Reading a Helical Surface: Designing a Minibinder Against DSY2926

The target is UPF0342 protein DSY2926 from the bacterium Desulfitobacterium hafniense, and the sequence used here may be one domain of it. The binder is a minibinder, a small protein of 67 residues built from three helices. Everything below, structures and outcomes alike, comes from computation; nobody has measured binding in a laboratory, so each verdict is a prediction.

Target sequence: MSIYETAQQLAQQIKESDEYRDFIVAKELMKADEGHYKMIRDFQMKQFEIQQAQLFQLDISQGKQQELERLYSLLSLNPAAREYLEAEFRISRMINDVQKIIGEAIIDVLPLGFEDNDQPQILA
Starting design: SSPFDDMERLLLLMLAEAKKKKNGELIMSVLNGRGMLRRGRARGLDPEEVVEDVIIYLATMMRAAQQ

Predicted starting complex, target first:
Amino acid sequence: MSIYETAQQLAQQIKESDEYRDFIVAKELMKADEGHYKMIRDFQMKQFEIQQAQLFQLDISQGKQQELERLYSLLSLNPAAREYLEAEFRISRMINDVQKIIGEAIIDVLPLGFEDNDQPQILA
Amino acid sequence: SSPFDDMERLLLLMLAEAKKKKNGELIMSVLNGRGMLRRGRARGLDPEEVVEDVIIYLATMMRAAQQ
Repeated sequence: MSIYETAQQLAQQIKESDEYRDFIVAKELMKADEGHYKMIRDFQMKQFEIQQAQLFQLDISQGKQQELERLYSLLSLNPAAREYLEAEFRISRMINDVQKIIGEAIIDVLPLGFEDNDQPQILA
Repeated sequence: SSPFDDMERLLLLMLAEAKKKKNGELIMSVLNGRGMLRRGRARGLDPEEVVEDVIIYLATMMRAAQQ
């Protein structure tokens, strides 16, 4: 079996998973609740600000952390929003586990095989 | 510069940091986000909407990786 046939089987198994189905259903339900859907997106934008600061070892203000906690608490009171975040976490964890397996396999073969082919320093 | 260009620069910085830490799953997530950005740009989609989608994708992946 070729690497490409194996990748196609993996993609099909992901699409057939409970995690995938649950997320698609939860996402469609949340889109119908425009107010909470916007609140989820605001929460995720704030989450990224904190994650970015952590990645680059920058200070994170207590105000940003408190606002993130407040948004999560408000979202958790709505069962549909809570289910959306839980379903999103479950499928994202599955995808990350797959990415970890693949990433570890390729890191030692090339410095970053995709990047060496895709990163001329000319774009800027 | 455009929101696309700004996000490209951030993704480059994130990729460099992921390489330094040998974090393969973050490398893959950043490269996928870069692909999302470039496809949205090529299709002429609204820059702010595409950038927001990339950010939310990355936030979701990074949160899941912490658990």

The site is mostly helical. One stretch, from Arg41 to Phe56, offers greasy side chains (Met45, Phe48, Leu55, Phe56) mixed with polar ones (Gln44, Gln47, Gln51). A second, from Leu85 to Asp108, presents Glu88, Phe89, Ser92, Arg93, Asn96, Gln99, Ile102 and Ile107. A loop carrying Leu112 and Phe114 lies at the edge.

In the starting model, the binder's helix 1 lays Leu10, Leu13 and Met14 against the target's Phe48 and Phe56. Helix 2 faces the target around Gln99 to Ile107. Helix 3 runs along both stretches, from Glu52 and Asp53 near Arg41 to Ala64 near Phe89. Each candidate below is compared with the parent, meaning the best design so far.

Problem: Lys21 sits near the end of the binder's helix 1. What does the substitution K21R do, exchanging one positively charged side chain for another?

Solution: It makes essentially no difference in the prediction, and the parent stays. Lys21 hydrogen-bonds to the backbone of the target's Leu55. Arg21 makes the same bond and also rests against Leu55. The likely reason for the tie is that charge and hydrogen bond are both preserved.

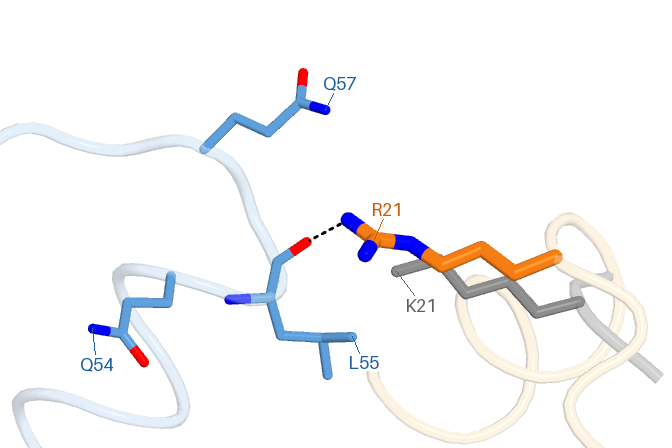
Close-up of K21R, with the old side chain in gray, the new one in orange and the target's Gln54, Leu55 and Gln57 in blue. Throughout, dashed lines are the polar contacts of just the one model drawn; the text follows the consensus of the predictions, so the two can differ.

Problem: Leu58 lies in the middle of the binder's helix 3. How does the complex respond to L58Q, which puts a polar side chain in place of a greasy one?

Solution: The candidate is predicted to be level with the parent, which is kept. Both Leu58 and Gln58 lie against the target's Phe48. Nearby, Met61 picks up Ile95, while Ser29 loses its hydrogen bond to Gln99. Glutamine is about as long as leucine, which may be why it can still cover the ring.

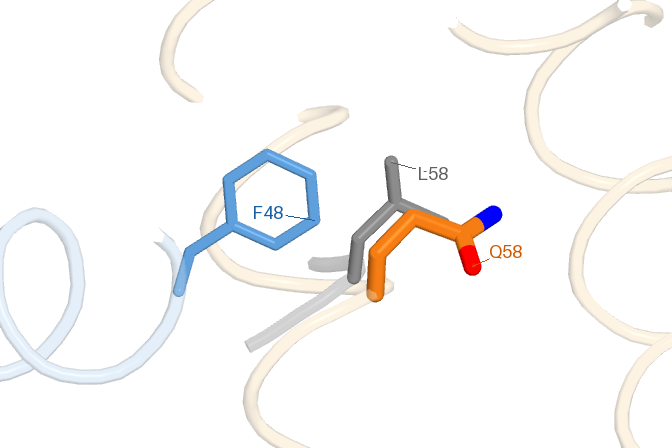
Close-up of L58Q beside the target's Phe48.

Problem: Ser29 is in the binder's helix 2. Does S29N, a change to a larger polar side chain, shift the balance?

Solution: No shift is predicted, and the parent remains. Ser29 hydrogen-bonds to the target's Gln99; Asn29 bonds to Asn96 instead. The model also places the binder's Glu25 close to the target's Asp97, two negative charges near each other. One polar partner is traded for another, which plausibly explains the even result.

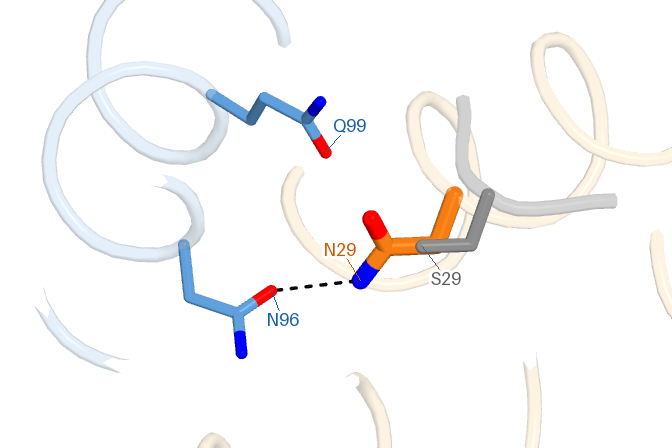
Close-up of S29N, with the target's Asn96 and Gln99 drawn.

Problem: Met62 sits toward the end of the binder's helix 3. What follows from M62S, which replaces a long, greasy side chain with a short, polar one?

Solution: This substitution is predicted to destabilize the complex by a large margin, so the parent is unchanged. Met62 and Ser62 both touch the target's Gln51, and the one listed loss is Ala64's contact with Phe89. The contacts explain only part of so large a drop; the loss of methionine's greasy bulk is a reasonable suspect.

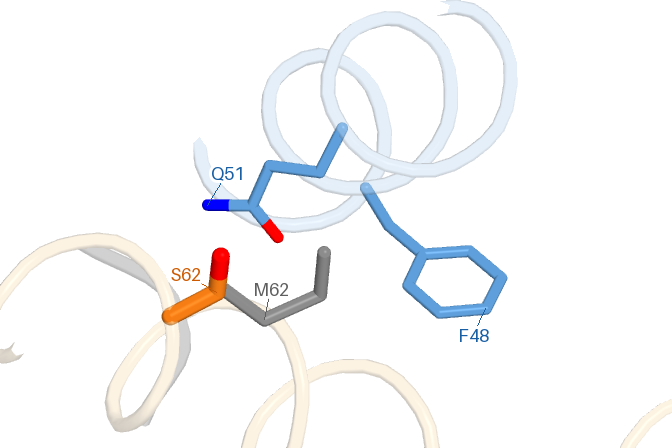
Close-up of M62S, with the target's Phe48 and Gln51 drawn.

Problem: Two substitutions fall in the binder's helix 1 and one at helix 3. What is the combined effect of L12F + L13K + E52K, the last of which reverses a charge?

Solution: The candidate matches the parent in silico, and the parent is retained. Position 12 has no steady target contact before or after. Lys13 still covers the target's Phe56, as Leu13 does. Lys52 keeps Met45 but gives up Glu52's salt bridge with Arg41. Asp53 still pairs with Arg41, which may cushion that loss, though the three changes cannot be separated.

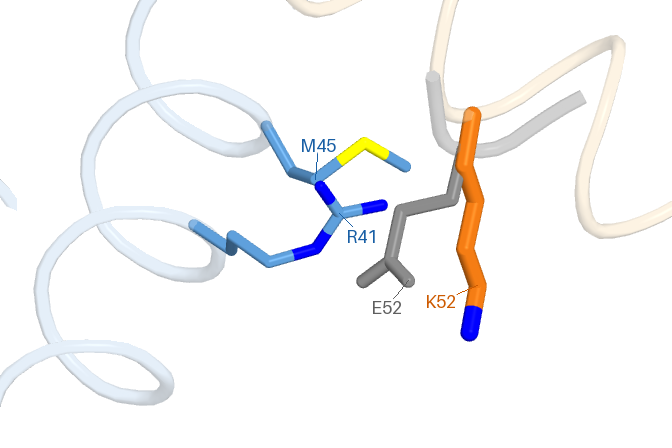
Close-up of E52K, with the target's Arg41 and Met45 drawn.

Problem: Three substitutions cluster around the turn between the binder's helices 1 and 2. How does K20R + K22R + I27L fare?

Solution: It comes out ahead in the prediction and becomes the new parent. Position 20 has no steady contact either way. Lys22 rests on the target's Ile107; Arg22 does too, and adds a salt bridge with Asp108. Leu27 keeps Ile27's contact with Ile107 and reaches Leu110. Lys21 loses its bond to the Leu55 backbone. The new pairing of opposite charges at Asp108 may contribute, but the trio arrives together and no single member earns the credit.

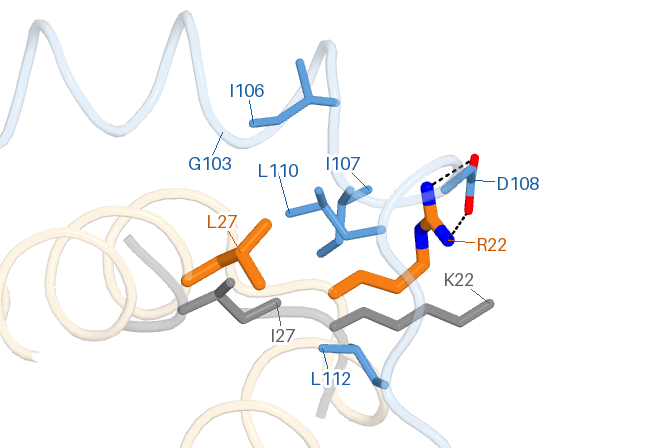
Close-up of I27L and K22R, with the target's Gly103, Ile106, Ile107, Asp108, Leu110 and Leu112 drawn.

Problem: Position 27 of the new parent, in helix 2, now holds leucine. What does L27I do, restoring isoleucine while leaving both new arginines in place?

Solution: The two designs are predicted to be equivalent, so the parent stands. Ile27 keeps the target's Ile107 but drops Leu110, and Lys19 loses Leu112. Gln67 gains a hydrogen bond from its backbone to Arg93. Leucine and isoleucine are equally greasy and similar in size, which fits the tie. It also suggests that leucine alone does not account for the previous gain.

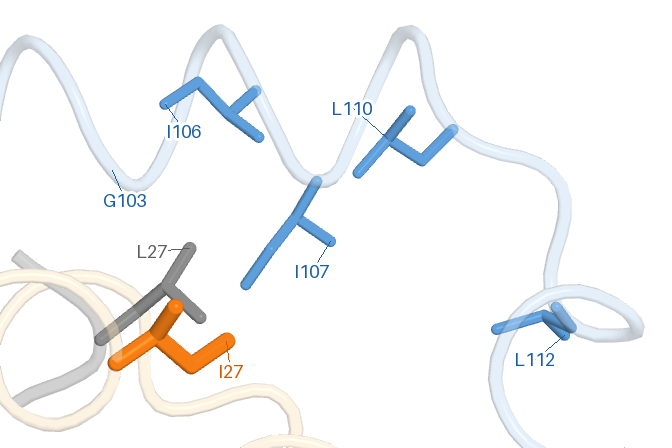
Close-up of L27I, with the target's Gly103, Ile106, Ile107, Leu110 and Leu112 drawn.

Problem: Two helix 1 leucines and a helix 3 methionine change together. What happens with L13I + L15V + M61T?

Solution: The candidate falls far behind the parent in silico and is dropped. Ile13 still covers the target's Phe56. Leu15 rests on Leu112, whereas Val15 only grazes Gly113. Met61 covers Ser92, Ile95 and Asn96; Thr61 keeps only a hydrogen bond from its backbone to Asn96. Lost greasy surface at positions 15 and 61 is the likely theme, but the blame cannot be divided between them.

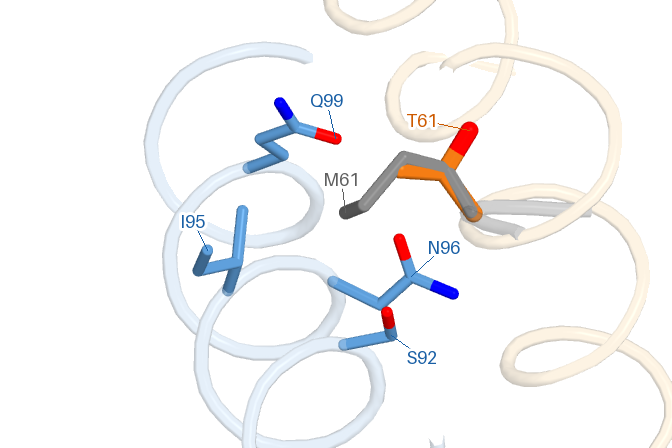
Close-up of M61T, with the target's Ser92, Ile95, Asn96 and Gln99 drawn.

Problem: Ala64 is near the end of the binder's helix 3. Does A64K, a long, charged side chain in place of a tiny one, help or hurt?

Solution: It underperforms in silico, and the parent is kept. Ala64 nestles against the target's Phe89, Ser92 and Arg93. Lys64 leaves all three, touching Asn96 and forming a salt bridge with Asp97. Arg63 also gains a salt bridge with Glu88. Even so, the added charge pairs do not make up the difference, perhaps because the larger lysine gives up the close contact that alanine allows.

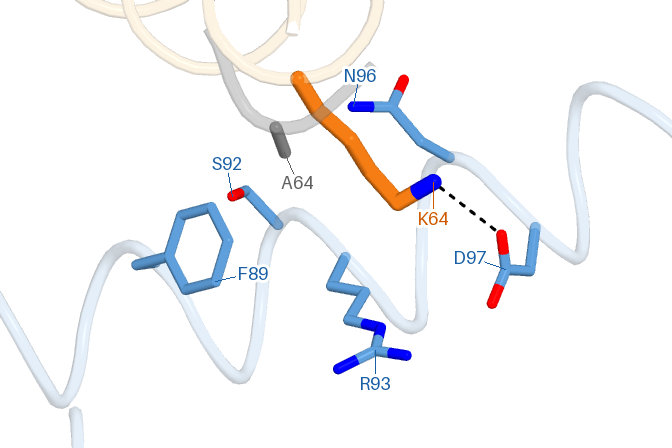
Close-up of A64K, with the target's Phe89, Ser92, Arg93, Asn96 and Asp97 drawn.

Problem: Ile56 faces the target from the binder's helix 3. What does I56Q do, swapping a greasy side chain for one able to hydrogen-bond?

Solution: The substitution is predicted to destabilize the complex, so the parent holds. Ile56 covers the target's Arg41, Gln44 and Met45. Gln56 gains hydrogen bonds to Arg41 and Gln44 but loses Met45. Glu25 again comes close to Asp97. The likeliest reading is that polar bonds here do not repay the lost greasy contact.

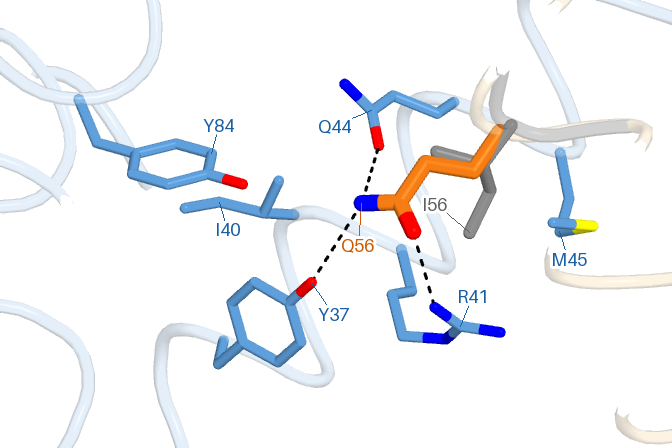
Close-up of I56Q, with the target's Tyr37, Ile40, Arg41, Gln44, Met45 and Tyr84 drawn.

Problem: One helix 1 position and two neighbors in helix 3 change at once. What is the outcome of L12W + T60Y + M61D?

Solution: The candidate trails the parent by a wide margin in the prediction. Trp12 finds new contacts with the target's Asp118, Gln119 and Pro120, and Tyr60 stays on Glu88 as Thr60 does. Asp61, however, loses Met61's hold on Ser92 and Ile95, merely skimming Asn96 and Gln99. A charged side chain suits a greasy contact poorly, so M61D is a natural suspect, not a proven one.

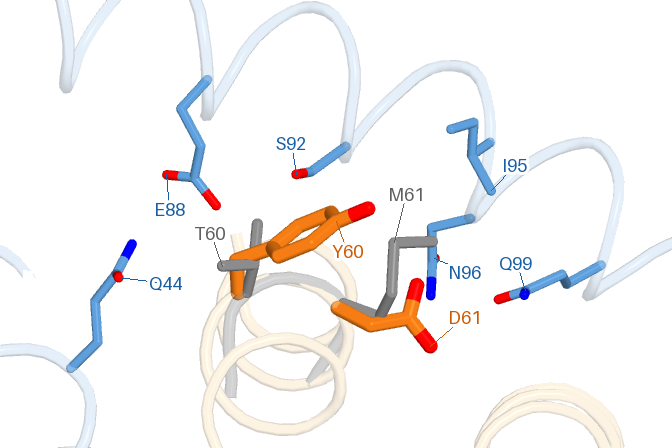
Close-up of T60Y and M61D, with the target's Gln44, Glu88, Ser92, Ile95, Asn96 and Gln99 drawn.

Problem: Glu25 stands at the start of the binder's helix 2. How does the design respond to E25A, which removes a negative charge and most of the side chain?

Solution: The substitution is predicted to stabilize the complex, and the candidate becomes the new parent. Glu25 hydrogen-bonds to the target's Asn96 and touches Lys100; Ala25 keeps only Lys100. Elsewhere, Leu15 reaches Phe114 and Arg63 reaches Phe89, while Ala64 loses Phe89 and Arg93. The contacts do not clearly explain the gain. Removing a negative charge from the neighborhood of Asp97 may help.

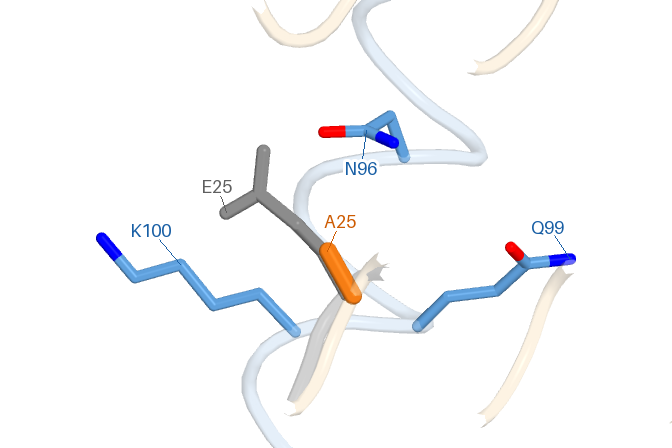
Close-up of E25A, with the target's Asn96, Gln99 and Lys100 drawn.

Problem: Leu37 in helix 2, Asp46 in a loop and Thr60 in helix 3 are spread across the binder. What comes of L37N + D46N + T60V?

Solution: The candidate is far behind in the prediction, and the parent stays. In the parent, Leu37 and Asp46 have no steady target contact, while Thr60 touches Glu88. For the candidate, the model cannot settle on a trustworthy placement, so its contacts cannot be read. Replacing greasy Leu37 with polar asparagine might upset the binder's own packing, but nothing here isolates that.

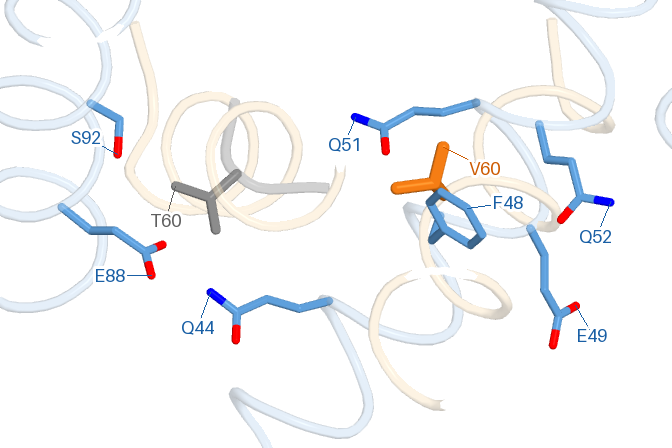
Close-up of T60V, with the variant laid onto the earlier design's pose and the target's Gln44, Phe48, Glu49, Gln51, Gln52, Glu88 and Ser92 drawn.

Problem: Two substitutions in helix 1 join one in helix 2. How does L15V + E17G + R34Y compare?

Solution: It is predicted to destabilize the complex severely and is not carried forward. In the parent, Leu15 and Arg34 both rest on the target's Phe114, and Glu17 lies against Leu55. Val15, Gly17 and Tyr34 have no steady target contact, and Leu26 also lets go of Leu55. Valine and glycine are smaller, which may account for some of the loss; the shares remain unknown.

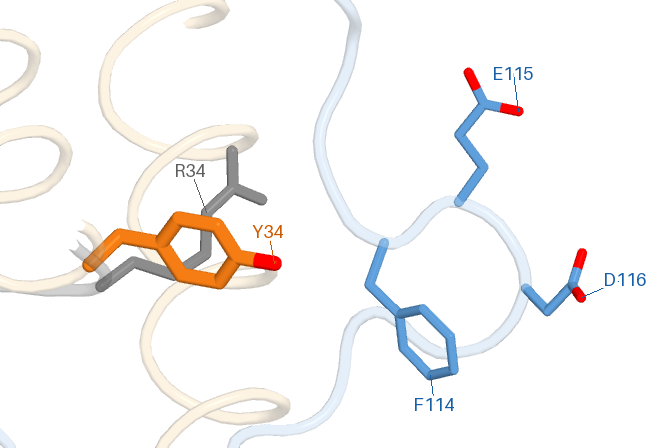
Close-up of R34Y, with the target's Phe114, Glu115 and Asp116 drawn.

Problem: Met28 is in the binder's helix 2. What does M28N do, trading a long, greasy side chain for a shorter, polar one?

Solution: The candidate comes out behind in the prediction. Met28 spans the target's Gln99, Ile102 and Gly103. Asn28 stays with Gln99, hydrogen-bonding to its backbone, but leaves the other two, and Leu15 loses Phe114. Asparagine probably cannot replace methionine's greasy cover over Ile102.

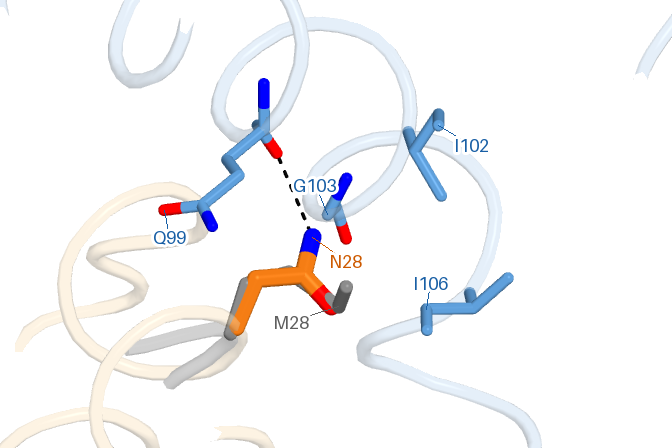
Close-up of M28N, with the target's Gln99, Ile102, Gly103 and Ile106 drawn.

Problem: Ala65 lies close to the end of the binder's helix 3. Does A65G, the loss of a single methyl group, matter?

Solution: Hardly at all: the candidate and the parent are predicted to be on a par, and the parent is kept. Both Ala65 and Gly65 make only fleeting contact with the target's Asn96. With so little contact at stake, a neutral result is unsurprising.

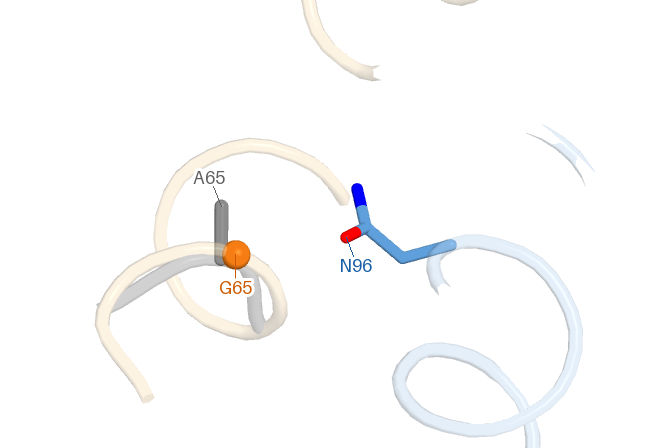
Close-up of A65G beside the target's Asn96.

Problem: Two helix 1 positions change along with one at the start of helix 2. Where does D6E + L13R + G24A land?

Solution: It lands level with the parent in silico, so the parent remains. Position 6 has no steady target contact in either design. Arg13 still covers the target's Phe56, as Leu13 does. Gly24 brushes several residues from Gln99 to Ile107, and Ala24 settles on Gly103 and Glu104. The modest changes in contact fit the tie.

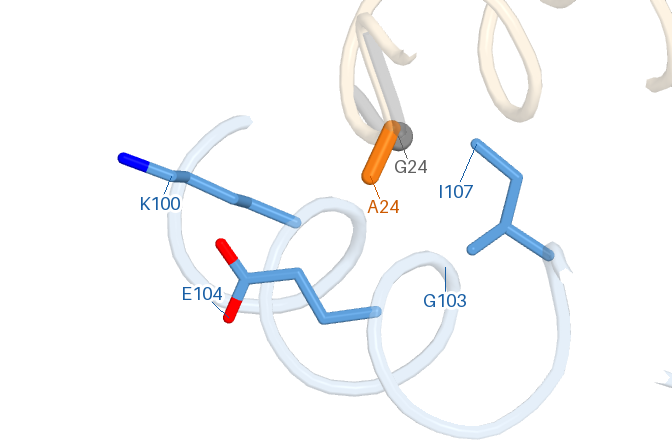
Close-up of G24A, with the target's Lys100, Gly103, Glu104 and Ile107 drawn.

The best design overall is therefore the E25A candidate, which carries K20R + K22R + E25A + I27L relative to the start. It outperforms the starting design in silico, and its predicted interface is confident.

Final design: SSPFDDMERLLLLMLAEAKRKRNGALLMSVLNGRGMLRRGRARGLDPEEVVEDVIIYLATMMRAAQQ

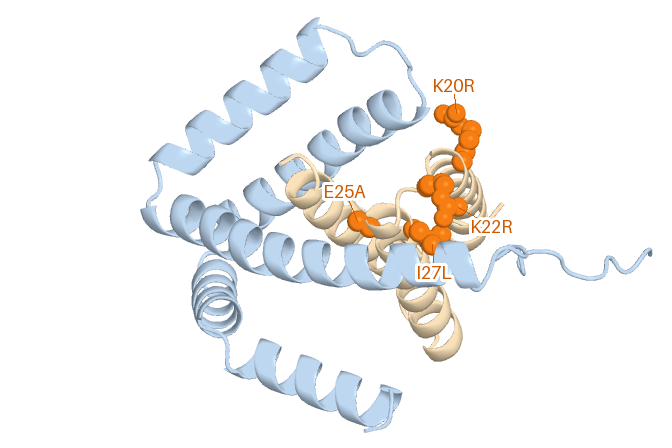
The whole final complex, with the target in pale blue, the binder in pale orange and the side chains that differ from the start shown as orange spheres.

What does this target want from a binder? The predictions favor greasy side chains at several helix positions. Met62 near Gln51, Ile56 over Met45 and Met28 over Ile102 each lose ground when replaced alone by a polar residue, most heavily at Met62. Hydrogen bonds gained at positions 56 and 28 do not compensate. Leu15 and Met61 look worth keeping too, though their replacements were tried only in combinations.

Size and charge matter locally. Position 64 favors small alanine over lysine, and position 25 favors alanine over glutamate. Arginine at position 22, facing Asp108, belongs to a winning combination, but its own share is unknown.

Other places are forgiving. Lysine or arginine serves at 21, leucine or isoleucine at 27, serine or asparagine at 29, leucine or glutamine at 58, and alanine or glycine at 65. Position 13 tolerates lysine or arginine over Phe56 within neutral combinations. What the predictions advise against is giving up greasy contact for polar bonds at 28 and 56, shortening Met62, or crowding position 64.